# Fitting a minibinder to a basic surface of a bacterial killer protein

This site on a bacterial killer protein posed a mixed chemical problem. Lysine and arginine side chains, positively charged and at ease in water, lay beside a loop of proline, glycine and tryptophan. A binder had to accommodate both kinds of surface.

Target sequence: MILSFKHKGLEKFYKTGSTAGIIVAHSAKLKRILARLNSSKTAQDMNIPGWNLHPLSGNLVNHWSVKVNGNWRITFKLENGHAEIVDYQDYH

Starting minibinder: SKKEEYMKMIEYYRNLFIESMKKRGASSSDISKARSIFNSAIDLAKKGEKADDKLDKLEKYAELGDGSIIDYFEYFVDKKLKASQ

Predicted complex (target, then binder):
């Protein structure tokens, strides 16, 4: 279950389908990523071929990254079967 | 070789996505456009070059077929790219 978003445009897209705050070309993949994240219990559930799942470094225990396209990523904290602090950013 | 295996998988998943478009009744025009983008990405993969712009364009067709197949196509394109570096 997704409990919170850091990125407001991504939250609006997830909740309403509005693409105003995201890159429209990403919309189909963002739908797949967010649908899977909503039903994920552990990080391994997000280990889909092509998504390049990996942990964030440093003190970000239980924080993960998956690839949207090019340099764009979805990051999230996954703990106790829920996703939090879901973000969407250009990762140069 | 690993590079040859990755290219075989890349072509396999292109064909699989095109078949999924046909099964869902996508127009011949949309199928032709998607195939052209796949083939451009395949050419880049053969050269060991990034295909990110082509992969982004393919996502516009994802809902006309089984979009999860594009994830596998991207996976093997990335494997081929990394094996070429």
């Amino acid at each position: 279950m997704i409990l919170s978003f850091k990125h407001k445009g991504l939250e609006k897209f997830y909740k309403t389908g509005s693409t105003a705050g995201i890159i429209v070309a990403h919309s189909a993949k963002l739908k797949r990523i967010l649908a899977r994240l909503n039903s994920s219990k552990t990080a391994q559930d997000m280990n889909i071929p092509g998504w390049n799942l990996h942990p964030l470094s440093g003190n970000l225990v239980n924080h993960w990254s998956v690839k949207v396209n090019g340099n764009w990523r979805i990051t999230f904290k996954l703990e106790n079967g829920h996703a939090e602090i879901v973000d969407y950013q250009d990762y140069h | 070789s690993k590079k040859e295996e990755y290219m075989k998988m890349i072509e396999y998943y292109r064909n699989l996505f095109i078949e999924s478009m046909k099964k869902r009744g996508a127009s011949s025009s949309d199928i032709s456009k998607a195939r052209s983008i796949f083939n451009s990405a395949i050419d880049l993969a053969k050269k060991g070059e990034k295909a990110d712009d082509k992969l982004d364009k393919l996502e516009k067709y994802a809902e006309l077929g089984d979009g999860s197949i594009i994830d596998y196509f991207e996976y093997f394109v990335d494997k081929k790219l990394k094996a070429s570096q």

All structures and changes in binding described here were computed, not measured.

Helix 3 of the starting binder set D56 against target N69 and E59 against target K29, while E59 and E63 formed salt bridges with target R32 and K31, respectively. On helix 4, D71 engaged target R32 and W51, E74 paired with target K29 and K67, and Y72 and Y75 rested on the loop around target P49. Each variant was made from the best design so far, called the parent, and compared with it.

## A62V

Swapping in A62V was predicted to leave a far weaker binder. The helix 3 alanine had only grazed target A28 and R32, and with valine no reliable binding arrangement emerged. The gap may have been too narrow for a branched side chain.

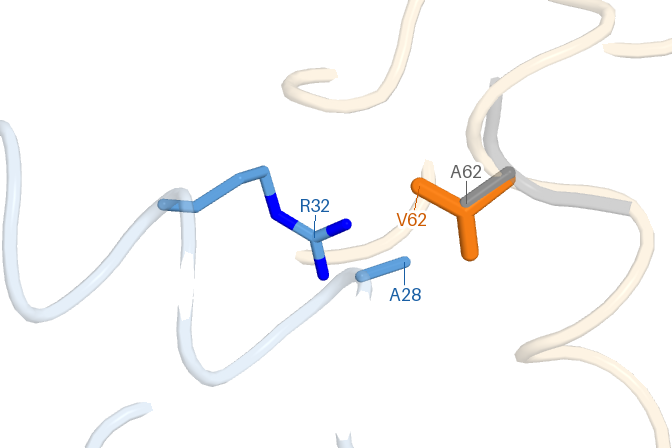
A62V laid onto the parent's pose, with the old side chain in gray, the new one in orange, and target A28 and R32 in blue. Only one of the repeated predictions is pictured each time, with dashes for its possible hydrogen bonds; the text goes by what most predictions agree on, which may be fewer bonds.

## D52K

Against the parent, the D52K variant lost heavily on predicted affinity. Binder D52, on helix 3, had brushed target N69 and G70, whereas the lysine variant could not be placed with confidence. Reversing the charge probably brought repulsion from this basic surface.

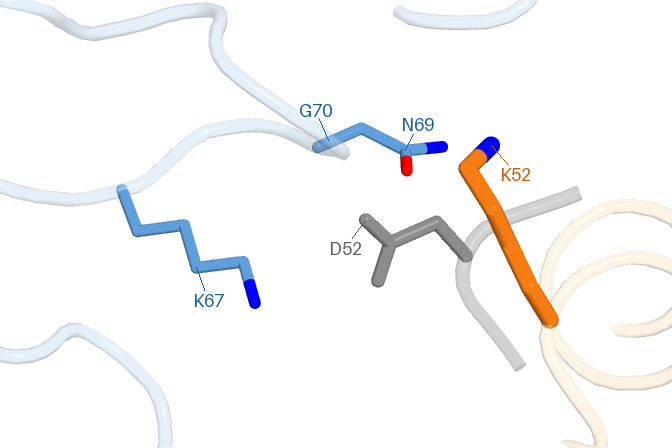
D52K with target K67, N69 and G70.

## Y75W

The Y75W mutation sharply reduced computed affinity. Tryptophan lay against target P49 and G50 just as tyrosine had, so the contacts did not explain the loss. The larger ring system may have fitted the loop less comfortably.

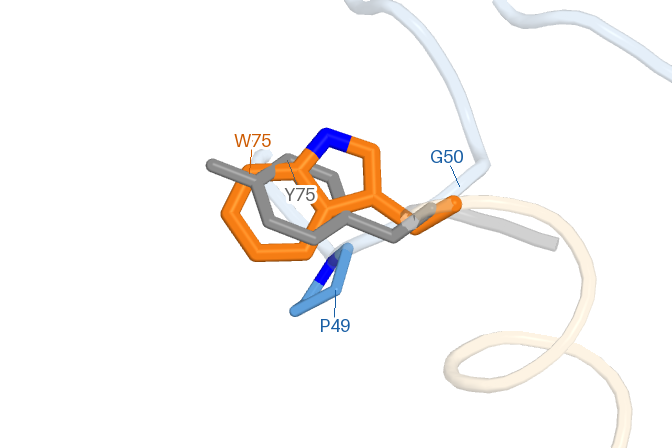
Y75W with target P49 and G50.

## D71E

For variant D71E, modelled affinity was far lower than the parent's. The aspartate had formed a salt bridge with target R32 while hydrogen bonding to and resting against target W51. Glutamate kept the charge but gave no convincing complex, suggesting that these interactions could not accommodate an extra methylene.

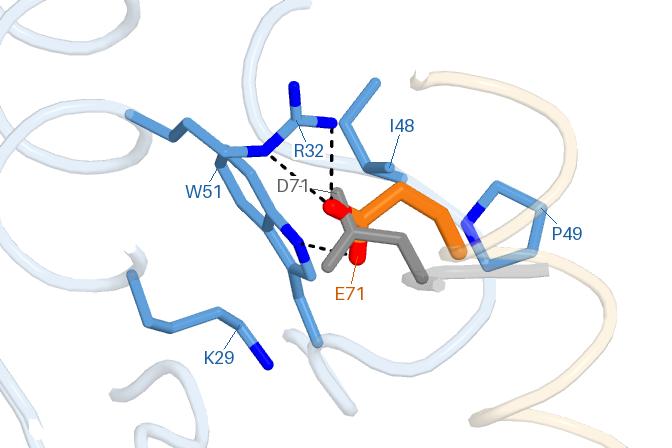
D71E with target K29, R32, I48, P49 and W51.

## Y75L

The binder with Y75L was predicted to underperform the parent by a wide margin. Tyrosine had covered target P49 and G50, but with leucine the binding mode became uncertain. Hydrophobicity alone apparently could not replace a flat ring against proline and glycine.

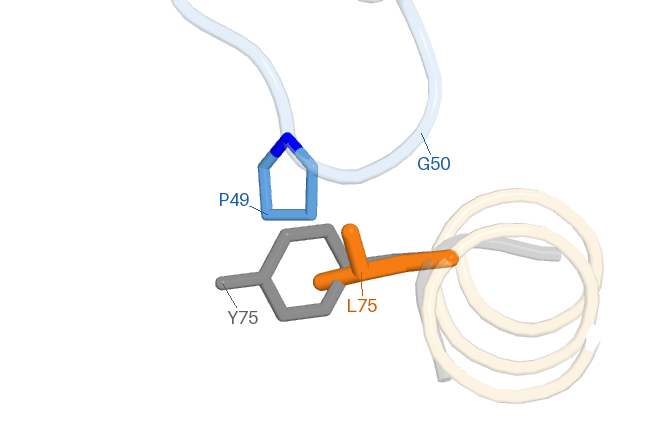
Y75L with target P49 and G50.

## E74L

With E74L included, the binder was expected to outbind the parent. The glutamate's salt bridges to target K29 and K67 gave way to glancing leucine contacts with those lysines and target G50. Elsewhere, binder D78 gained a salt bridge to target K67, and binder D56 settled against target A25.

Exposed salt bridges often contribute little, because both partners must shed water, so the new contacts may have more than repaid the loss. This variant became the parent.

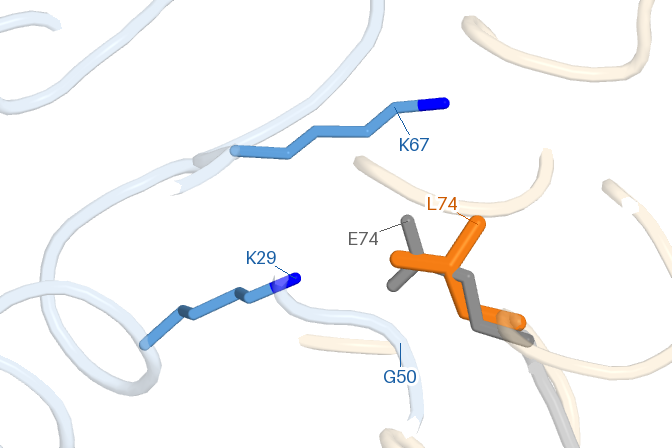
E74L with target K29, G50 and K67.

## L81F

Introducing L81F left a much weaker binder in the prediction. Neither residue at this helix 4 position made lasting contact with the target, but binder D52 lost its packing against target G70. The bulkier side chain may have acted indirectly, by disturbing the binder's helices.

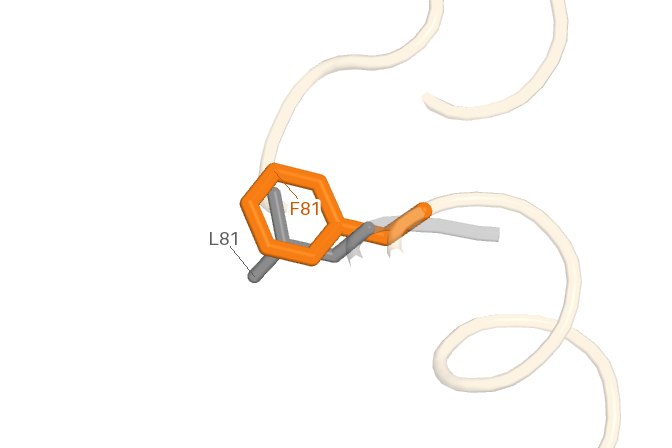
L81F, with no target residue close enough to be drawn.

## D78N

The D78N variant lost to the parent by a large margin on computed affinity. The aspartate's salt bridge with target K67 dwindled to a faint contact. Because asparagine is similar in size but neutral, charge was the likely requirement at this helix 4 position.

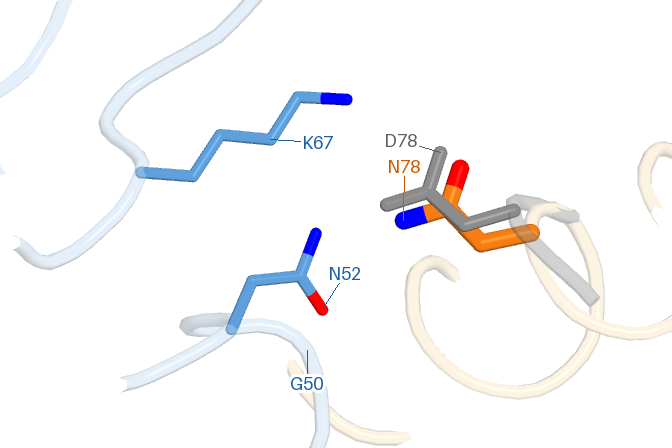
D78N with target G50, N52 and K67.

## Y72Q

The Y72Q mutation greatly reduced predicted affinity. Tyrosine had leaned on target P49, and the glutamine variant found no dependable placement. Aromatic rings stack well against proline, an interaction that a flexible amide probably could not reproduce.

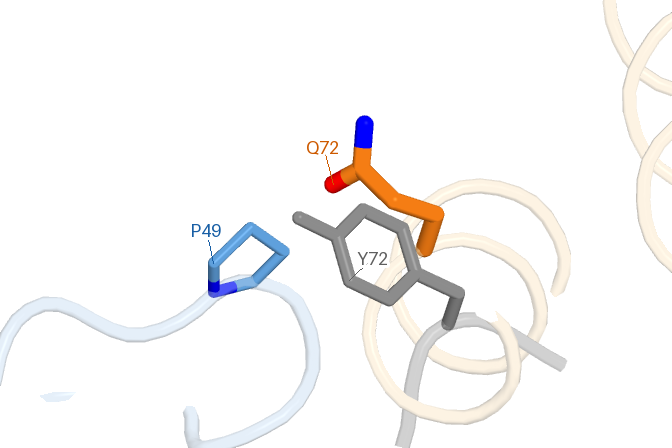
Y72Q with target P49.

## K79E

For variant K79E, modelled affinity was higher than the parent's. Neither lysine nor glutamate at this helix 4 position held a target contact, so no direct interaction explained the gain. A more negative binder may simply have suited the positive site. K79E was carried forward alongside E74L.

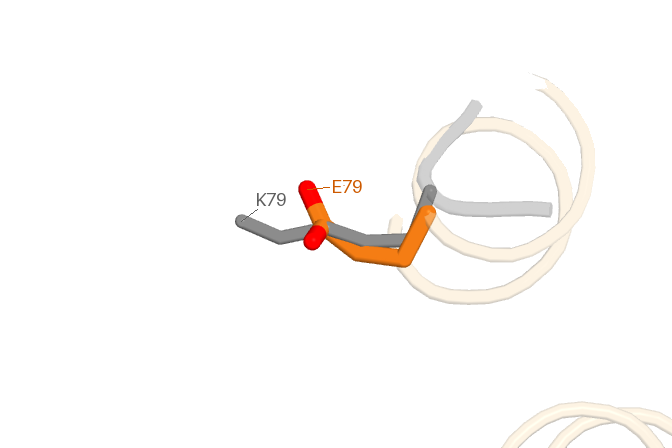
K79E, with no target residue close enough to be drawn.

## Y72Q on the E74L/K79E parent

The binder with Y72Q fell far short of the new parent in predicted binding. Glutamine again replaced the ring that had rested on target P49, and again the complex was poorly defined. The added negative charge evidently did not compensate.

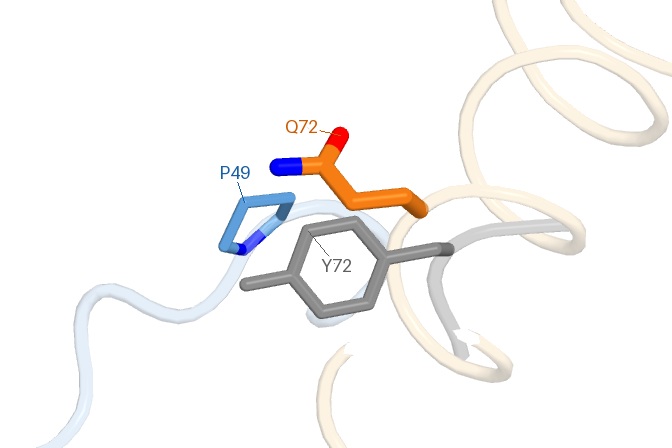
Y72Q with target P49.

## L81F on the E74L/K79E parent

With L81F included, the binder was expected to bind far more weakly than this parent. As before, neither leucine nor phenylalanine engaged the target consistently, and the contacts left the penalty unexplained.

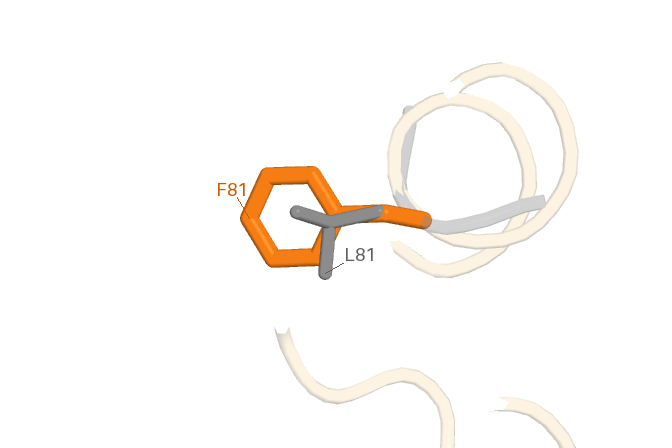
L81F, with no target residue near enough to show.

## L55F

Swapping in L55F was predicted to leave an about equally good binder. Both side chains only skimmed target N69 from helix 3, suggesting a peripheral position with room for a ring but little for it to grip. The parent kept its leucine.

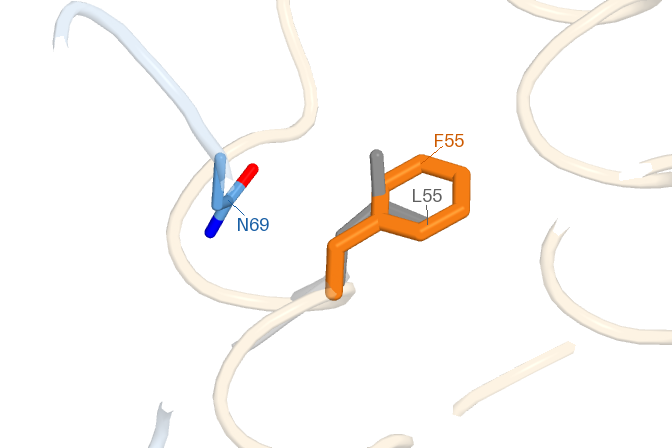
L55F with target N69.

## Y75T

Against the parent, the Y75T variant lost badly on computed affinity. Tyrosine had spanned target P49 and G50, whereas threonine yielded no trustworthy bound structure. As with leucine, the missing ring was a plausible cause, and threonine is also less favorable in helices.

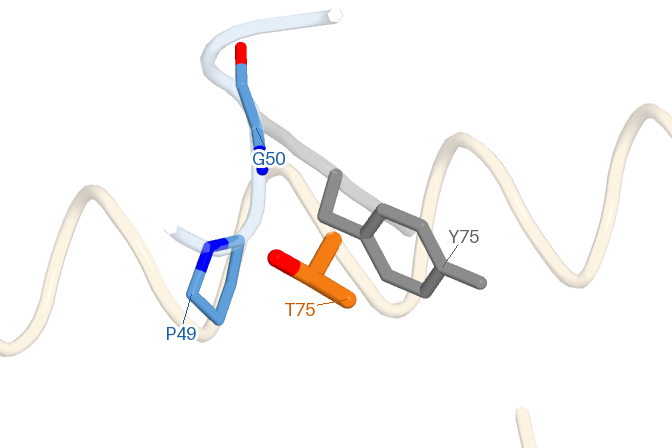
Y75T with target P49 and G50.

## I10L

The I10L mutation enhanced predicted affinity. This helix 1 position made no persistent target contact before or after, yet binder L74 now packed against target K67, while binder Y75 lost its packing on target G50. The differently branched side chain may have adjusted how helix 4 sat within the binder. I10L joined E74L/K79E in the parent.

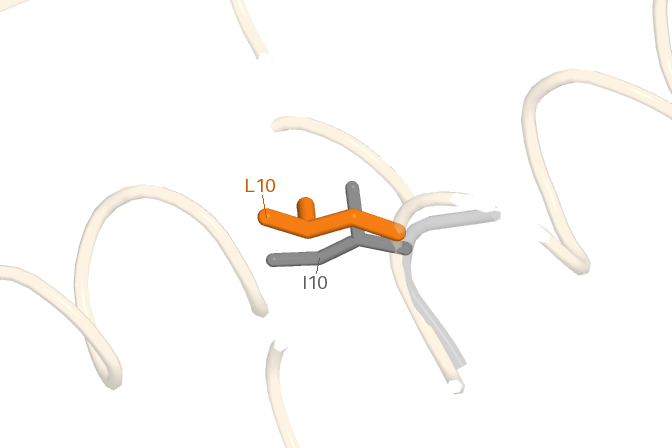
I10L, with no target residue close enough to be drawn.

## Y75H

For variant Y75H, modelled affinity was similar to the parent's, and tyrosine was retained. Histidine rested on target P49 as tyrosine had. Taken with the tryptophan, leucine and threonine variants, this suggested a preference for a single flat ring, although histidine alone was tested in a parent whose tyrosine no longer covered target G50.

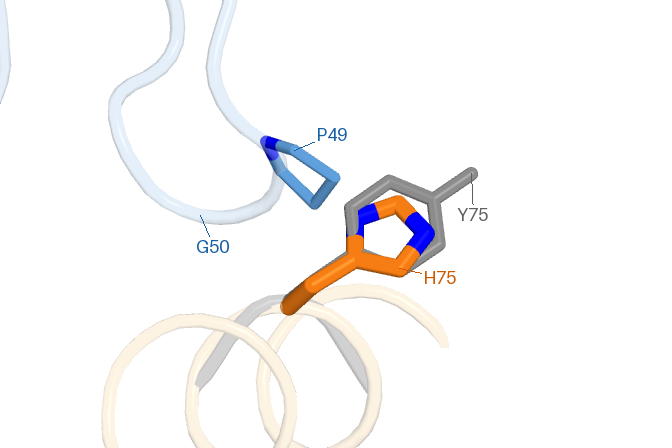
Y75H with target P49 and G50.

## The I10L/E74L/K79E design

The best design overall carried I10L/E74L/K79E. It was predicted to bind far better than the starting minibinder, with a confidently modelled interface.

Final sequence: SKKEEYMKMLEYYRNLFIESMKKRGASSSDISKARSIFNSAIDLAKKGEKADDKLDKLEKYAELGDGSIIDYFLYFVDEKLKASQ

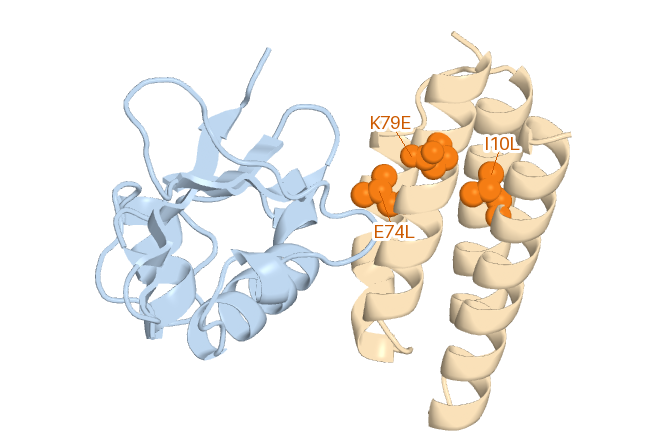
The whole final complex, with the target in pale blue, the binder in pale orange, and the side chains changed by I10L/E74L/K79E as orange spheres.

## What this target wanted from a binder

The predictions favored acidic side chains facing the target's basic residues. In the final design, binder E59 paired with target R32, E63 with target K31, D71 with target K29 and R32, and D78 with target K67. Position 71, which also engaged target W51, appeared to need the short reach of aspartate, and position 78 its charge. Binder D56 and the backbone-mediated contact at D52 supplied hydrogen bonds to target N69. Not every salt bridge was worth keeping: at binder position 74, leucine against target K67 was preferred to glutamate.

Against target P49, the predictions favored single aromatic rings, with tyrosine at binder position 72 and tyrosine or histidine at 75. Outside the direct contacts, they favored leucine at binder position 10 and glutamate at 79.

The binder changes they argued against were a positive charge at 52, a neutral amide at 78, a longer acid at 71, loss of the ring at 72 or 75, and the added bulk of valine at 62, tryptophan at 75 or phenylalanine at 81.